User: How does this starting nanobody sit on its target, the flagellar protein FliT?

Target: MNNEMERYKELSKSMLDALEKEDYDEFDSLLYKRQEIIDSFTENNDSDYFEVLYDKYDIKSIDMKMKRLLRKYIENTKTEIKEYKLKMQSNESYISVKKENINIFSKRV

Starting design: QLQLVESGGGLVQAGGSMRLSCAASRNIDNLLMGWHRQAPGKQRELVAKIYKTSTSYADSVKGRFTISRDNTKNTVYLQMNSLKVEDTAVYYCAAIDYKEARLYWGQGTQVTVSS

The predicted pose of the binder on its target:
């Protein structure tokens, strides 16, 4: 049990690092692995115990940082799509901006 | 809370086509939606995902499978063409809500490709 929560914390730190590097495919992959740990506690009817260990290992502070970066990603994606659509309406230089934004998304698995 | 319900699975002959649907219980505009599959005795693997205008596919399905969505119906689709026996698996719909850093799974739908 302590080993699973140590892995949960390490996955959470790696997820935060992935967001700082803007590697969203890595973030998604790590989230799937971290969810397996939650599912293991649920399958064993240990969800209350998971909440105790979550607090003990101080995971909340990592999760709060992660959520702030994710909110920024969500907002930046909305802004980039708006700017892309406006540039498509207005002129032909749009392709270079489009390729930069599309390359960010297309590097995801 | 988010519920995901898959449909459209079944038996199909190799070389055939099939479309899977995943209905979500709420708006999917800002969710990363995906399809995973798990063949007997194997680990679950990502097949395709879609976030906003971006799509991504596993190499094993590129050119044969297409993910799409209809946000007005809160539904994601997986169009599967040129099916192979190796595509036989339980297919799961998944959603990542980045706002919550949370993953949701559907219950799965069986796809069986016969030779």

Model: It lies against FliT's helices. Numbering runs sequentially along each chain, with no antibody scheme. In CDR3, Tyr98 nestles among target Phe27, Leu70, Tyr73 and Ile74 and hydrogen-bonds to target Asp28. The binder's Ile96 and Leu103 gather around target Tyr32, along with framework His36 and Trp105. In CDR2, Lys49 forms salt bridges with target Asp25 and Asp28, Tyr51 meets target Tyr73, and Lys52 rests against target Thr77 and Ile81. All structures and outcomes here are computed predictions, not measurements.

User: What does the mutant K49N/S56Y/Y57L do?

Model: Binder Lys49 pairs with the two target aspartates, while Ser56 and Tyr57 have no stable contacts. The mutant is predicted to weaken binding greatly, and no reliable pose emerges. Losing the positive charge is a plausible cause, though the three swaps cannot be separated.

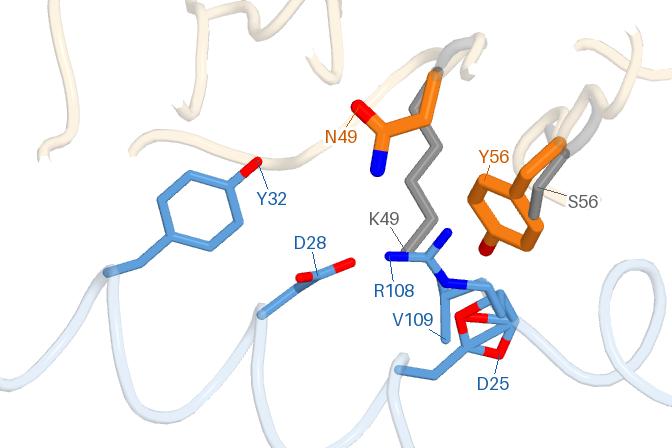
K49N and S56Y are overlaid on the earlier pose near target Asp25, Asp28 and Tyr32, with old side chains gray, new ones orange and target residues blue. Each close-up shows one of several predicted models, with close polar atoms joined by dashes; the text counts only contacts that most of the models share.

User: What about Y98K/K99E/L103K?

Model: Binder Tyr98 occupies its hydrophobic patch, Lys99 grazes target Lys67 and Ile74, and Leu103 lies against target Tyr32 and Gln35. The predicted effect is negative. The nanobody docks differently: Lys98 meets target Val52, Glu99 makes a backbone hydrogen bond to target Lys56, and Lys103 pairs with target Asp46 and touches Tyr49. Exchanging hydrophobic groups for charges may make the original site less suitable.

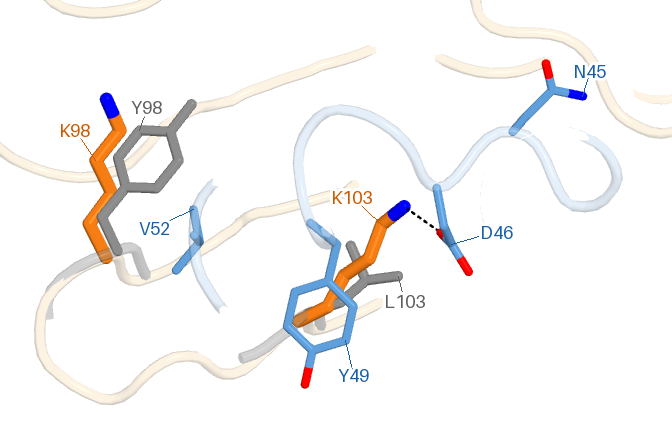
Y98K and L103K appear near target Asp46, Tyr49 and Val52, with the old binder overlaid on the new pose.

User: And L32G/I96N/L103I?

Model: Binder Leu32, in CDR1, brushes target Asp28; Ile96 covers target Asp28, Leu31 and Tyr32; and Leu103 meets target Tyr32 and Gln35. The predicted effect is strongly negative, with no dependable placement. Polar asparagine may suit Ile96's largely hydrophobic surroundings poorly, but the other swaps could contribute.

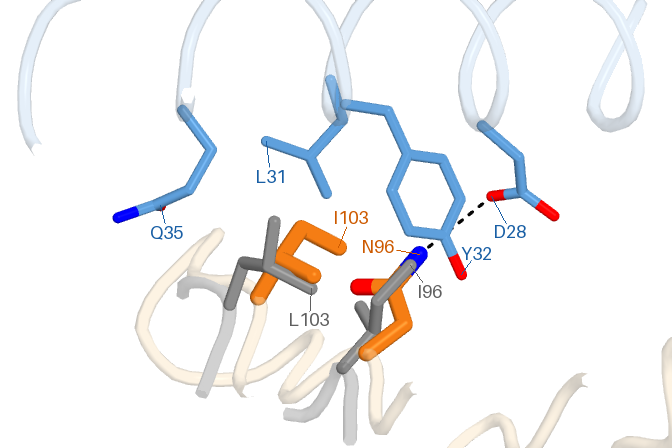
L103I and I96N are shown with target Asp28, Leu31, Tyr32 and Gln35.

User: How does S56L fare alone?

Model: Ser56, in CDR2, has no lasting contact with FliT. Leucine there is predicted to weaken binding. The pose becomes uncertain, and the contacts do not explain why.

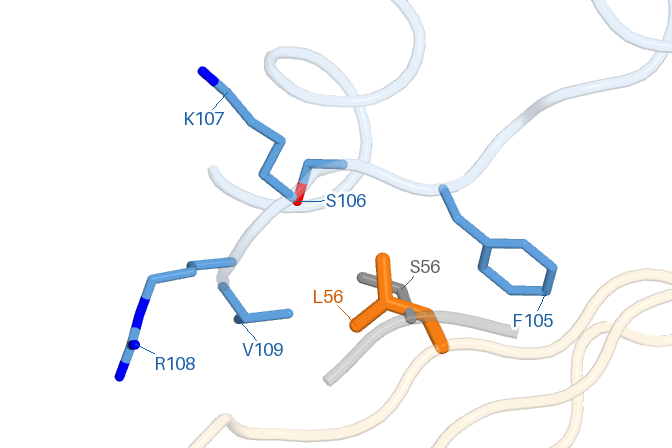
S56L is shown with target residues Phe105 through Val109.

User: What happens with Y98W?

Model: Binder Tyr98 combines ring packing with a hydrogen bond to target Asp28. This swap is predicted to weaken binding sharply, leaving no trustworthy pose. Tryptophan is larger and lacks the hydroxyl, so being aromatic is apparently not enough.

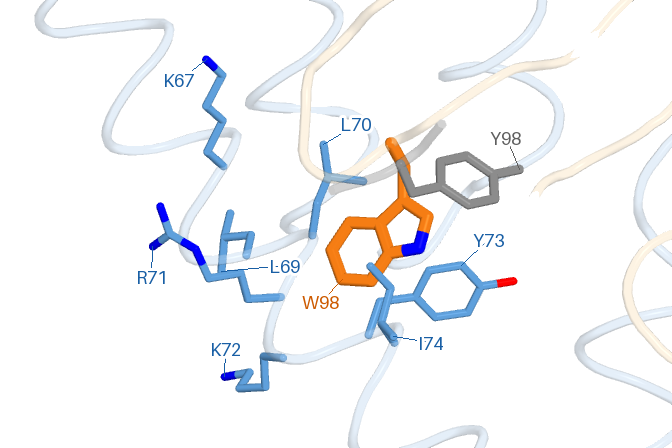
Y98W is overlaid on the earlier pose near target Leu70, Tyr73 and Ile74.

User: What about K99E/A101V?

Model: Both CDR3 residues make only glancing contacts, Lys99 with target Lys67 and Ile74, and Ala101 with target Leu31, Arg34 and Leu70. The predicted effect is positive, and this mutant becomes the current lead. Val101 leans on target Lys67 and makes a backbone hydrogen bond to target Arg34, while Glu99 still only grazes its neighbors. The added contacts may help, as may an acid near the target's lysine.

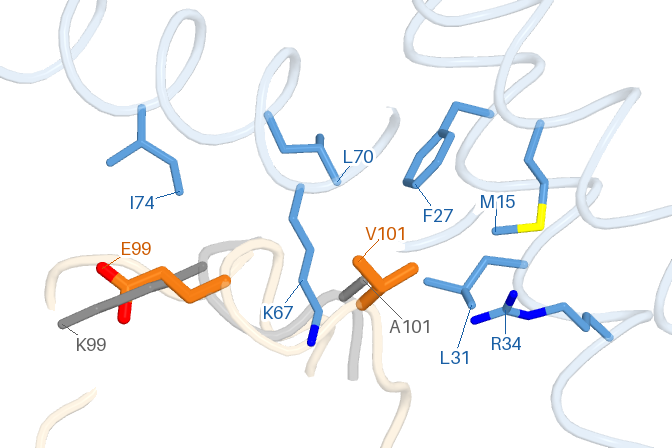
A101V and K99E are shown with target Leu31, Arg34, Lys67, Leu70 and Ile74.

User: How does K49N/Y51D/E99G compare with that lead?

Model: Binder Lys49 bridges the target aspartates, Tyr51 rests on target Tyr73 and Thr77, and Glu99 skims target Lys67 and Ile74. Binding is predicted to weaken greatly, and the nanobody cannot be placed reliably. Removing a positive charge and adding a negative one near an acidic patch is probably unfavorable.

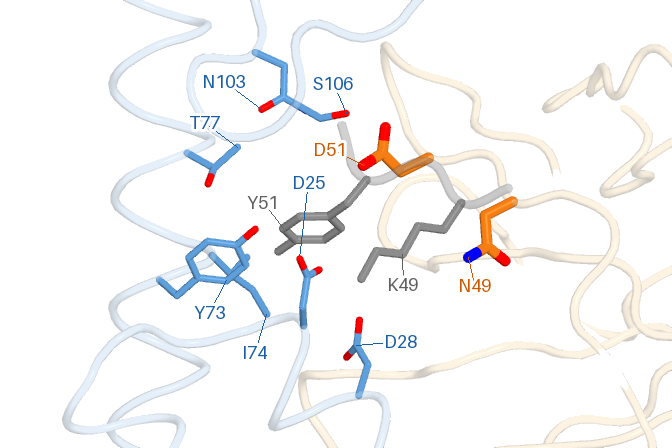
Y51D and K49N are shown with target Asp25, Asp28, Tyr73 and Thr77.

User: And Y98K/V101A/L103R?

Model: Binder Tyr98 fills its patch, Val101 engages target Arg34 and Lys67, and Leu103 covers target Leu31, Tyr32 and Gln35. The predicted effect is strongly negative. In a different pose, Lys98 brushes target Val52, Ala101 contacts target Tyr49 and Lys56, and Arg103 forms a salt bridge with target Asp46. These contacts seem a poor substitute for the original packing.

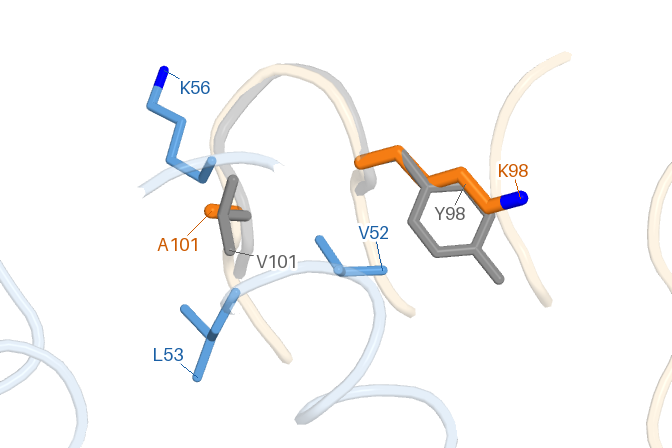
V101A and Y98K appear near target Val52, Leu53 and Lys56, with the old binder overlaid on the new pose.

User: What does L32T do?

Model: Binder Leu32 only just reaches target Asp28. Threonine is predicted to strengthen binding, so it joins K99E/A101V in the current lead. Its own contact stays faint, while binder Asn30 gains packing against target Ile74 and binder His36 loses a hydrogen bond to target Tyr32. A small polar side chain may sit more comfortably beside the acid and let CDR1 settle.

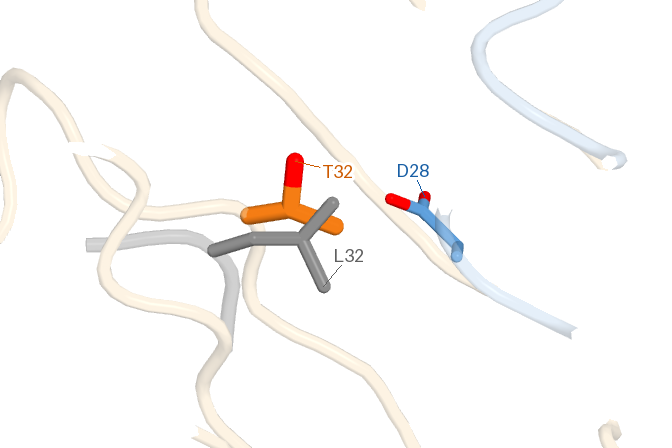
L32T is shown with target Asp28.

User: What about Y98K by itself?

Model: Binder Tyr98 still touches target Phe27, Leu70, Tyr73 and Ile74 and bonds to Asp28. The predicted effect is negative and large, with no convincing pose. Lysine could in principle pair with the aspartate, but it probably cannot replace the ring's broad hydrophobic surface.

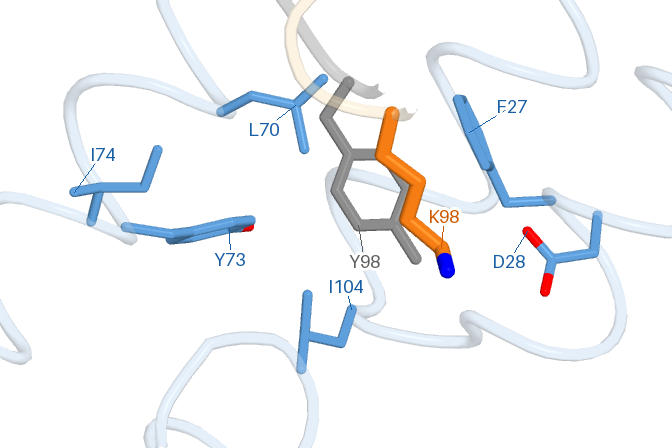
Y98K is shown with target Phe27, Asp28, Leu70, Tyr73 and Ile74.

User: How does K49I/Y51R fare?

Model: Binder Lys49 pairs with target Asp25 and Asp28, while Tyr51 lies against target Tyr73 and Thr77, hydrogen-bonding to the latter. The mutant is predicted to weaken binding severely. Ile49 makes no stable contact, and Arg51 takes over both salt bridges and touches target Tyr24. Binder His36 regains its hydrogen bond, but Tyr98 loses target Ile74. Supplying the charge from another position apparently does not make up for the disturbed packing.

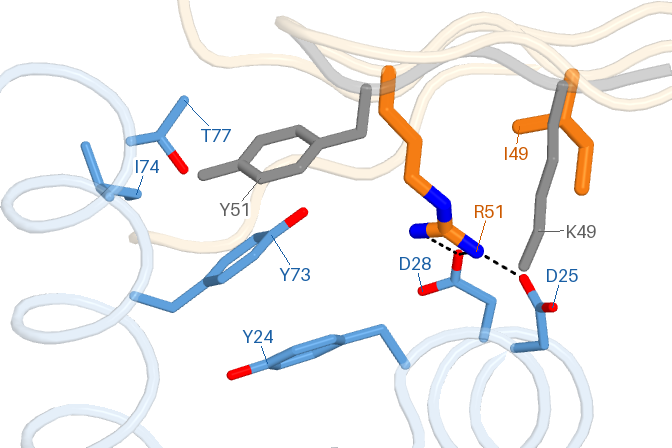
Y51R and K49I are shown with target Tyr24, Asp25, Asp28, Tyr73 and Thr77.

User: And K49L/R102I?

Model: Binder Lys49 holds its salt bridges, and Arg102, in CDR3, lightly touches target Leu31 and Gln35. A strongly negative effect is predicted, and the pose is unresolved. Leucine cannot pair with acids, which is a likely factor, although the second swap may matter too.

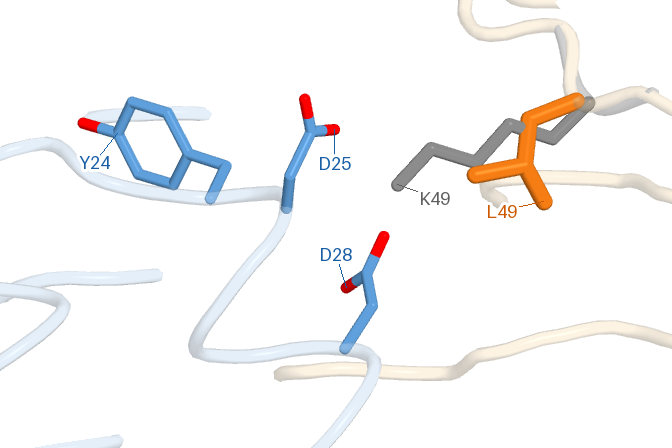
K49L is overlaid on the earlier pose near target Tyr24, Asp25 and Asp28.

User: What happens with T32H?

Model: Binder Thr32 grazes target Asp28. Histidine is predicted to weaken binding. It presses against that aspartate and hydrogen-bonds to it, but binder Asn30 loses target Ile74, and binder Tyr51 loses its hydrogen bond to target Thr77. The bulkier ring may gain its own contact at its neighbors' expense.

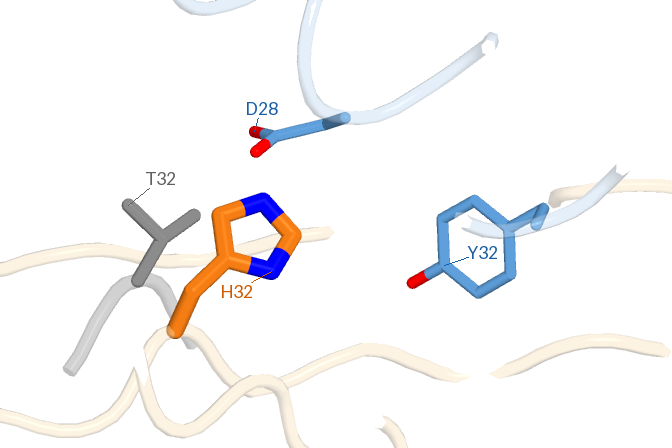
T32H is shown with target Asp28 and Tyr32.

User: What about Y51F/T53Y/L103G?

Model: Binder Tyr51 engages target Tyr73 and Thr77, Thr53 has no regular partner, and Leu103 meets target Tyr32 and Gln35. Together the swaps are predicted to strengthen binding, and all three enter the current lead. Phe51 keeps target Tyr73, Tyr53 reaches target Ile81 and Ile104, and Gly103 makes a backbone hydrogen bond to target Gln35. Elsewhere in the binder, Ala94 meets target Tyr32, Val101 recovers its backbone bond to target Arg34, and Asn30 loses target Ile74. The new ring may extend the hydrophobic interface while glycine lets CDR3 approach more closely, but no swap can be credited alone.

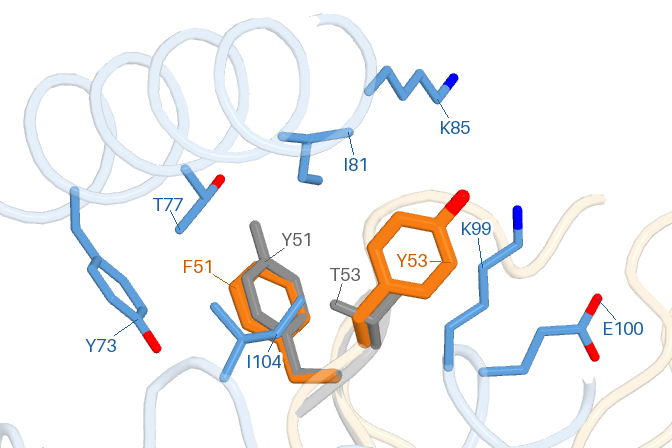
Y51F and T53Y appear near target Tyr73, Thr77, Ile81 and Ile104, with the old binder overlaid on the new pose.

User: How does F51L/I96K compare?

Model: Binder Phe51 rests on target Tyr73, and Ile96 on target Asp28, Leu31 and Tyr32. The predicted effect is heavily negative. The pose shifts and Leu51 has no stable contact. Lys96 keeps those neighbors and forms a salt bridge with target Asp28, but binder Lys49 loses both of its bridges and His36 leaves target Tyr32. The two lysines may compete for one acidic patch.

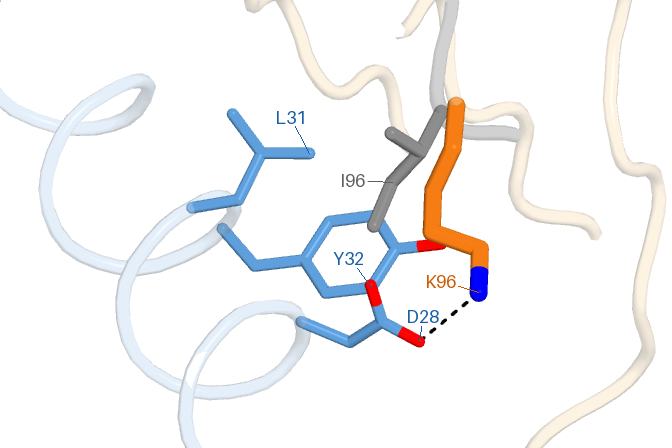
I96K is shown with target Asp28, Leu31 and Tyr32.

User: And F51T?

Model: Binder Phe51's partner is target Tyr73. This swap is predicted to weaken binding. The nanobody shifts so that its Thr51, Tyr53 and Ser54 contact target Phe105, while its His36, Lys52 and Tyr98 lose target Tyr32, Ile81 and Tyr73, respectively. A ring at position 51 probably helps hold the binder in register.

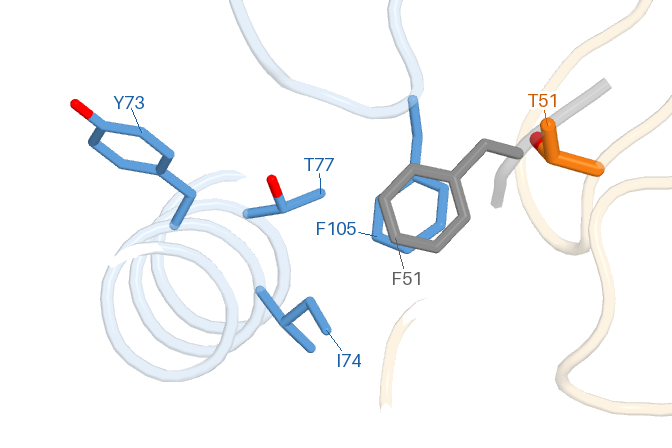
F51T is shown with target Tyr73, Ile74, Thr77 and Phe105.

User: What does Y98W do in the current lead?

Model: Binder Tyr98 retains its hydrophobic partners and its hydrogen bond to target Asp28. Again, binding is predicted to weaken greatly. Trp98 keeps those partners and adds target Tyr24, but the hydrogen bond disappears. This suggests that tyrosine's hydroxyl and fit matter more than extra ring surface.

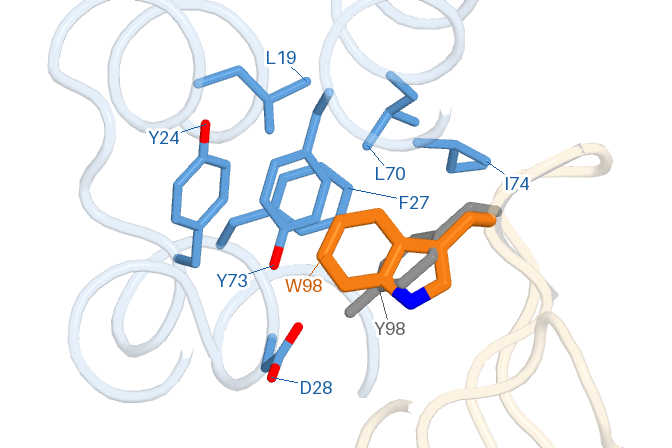
Y98W is shown with target Tyr24, Phe27, Asp28, Leu70, Tyr73 and Ile74.

User: What about T32I/V101P/R102N?

Model: Binder Thr32 brushes target Asp28, Val101 engages target Arg34 and Lys67, and Arg102 skims target Leu31, Gln35 and Ile38. The predicted effect is strongly negative. In a shifted pose, Ile32 has no lasting contact, Pro101 meets target Phe27, Leu31, Lys67 and Leu70, and Asn102 meets target Gln35. The backbone bond to target Arg34 is gone. Proline may reshape the loop, though the other swaps could share the blame.

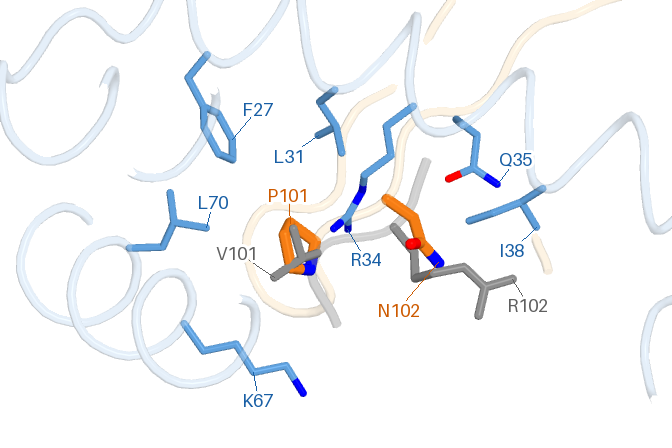
V101P and R102N are shown with target Phe27, Leu31, Arg34, Gln35, Lys67 and Leu70.

User: Which design comes out best overall?

Model: The current lead, carrying L32T/Y51F/T53Y/K99E/A101V/L103G. Together these swaps are predicted to strengthen binding greatly over the start, and the interface is modelled with confidence.

Final design: QLQLVESGGGLVQAGGSMRLSCAASRNIDNLTMGWHRQAPGKQRELVAKIFKYSTSYADSVKGRFTISRDNTKNTVYLQMNSLKVEDTAVYYCAAIDYEEVRGYWGQGTQVTVSS

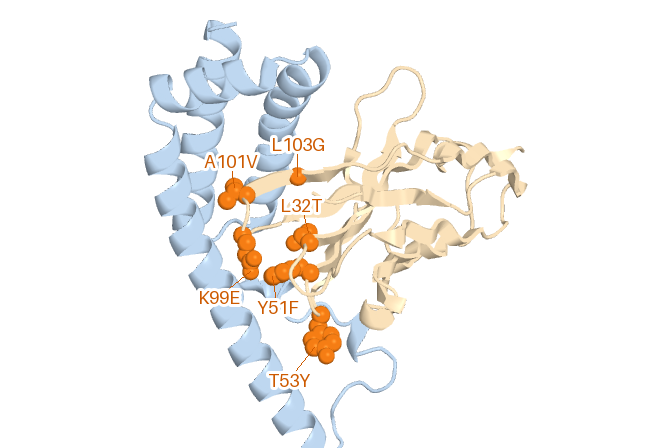
The whole final complex shows the target in pale blue and the binder in pale orange, with side chains that differ from the start as orange spheres.

User: So what does FliT want from a binder?

Model: The predictions favor tyrosine at binder position 98, where it both covers target Phe27, Leu70, Tyr73 and Ile74 and hydrogen-bonds to Asp28. They also favor Lys49 facing target Asp25 and Asp28, and hydrophobic Ile96 alongside His36 and Trp105 around target Tyr32, although positions 49 and 96 change only in combinations and those framework residues never change. Binder position 51 prefers an aromatic ring against target Tyr73, and position 32 does best with small, polar threonine. The binder's Glu99 with Val101, and Tyr53 with Phe51 and Gly103, are supported as groups.

The predictions disfavor lysine or tryptophan at binder position 98, leucine at 56, and mutants that remove the charge at 49, the ring at 51 or the hydrophobic side chain at 96. A new salt bridge or hydrogen bond is not expected to help when it displaces these central contacts.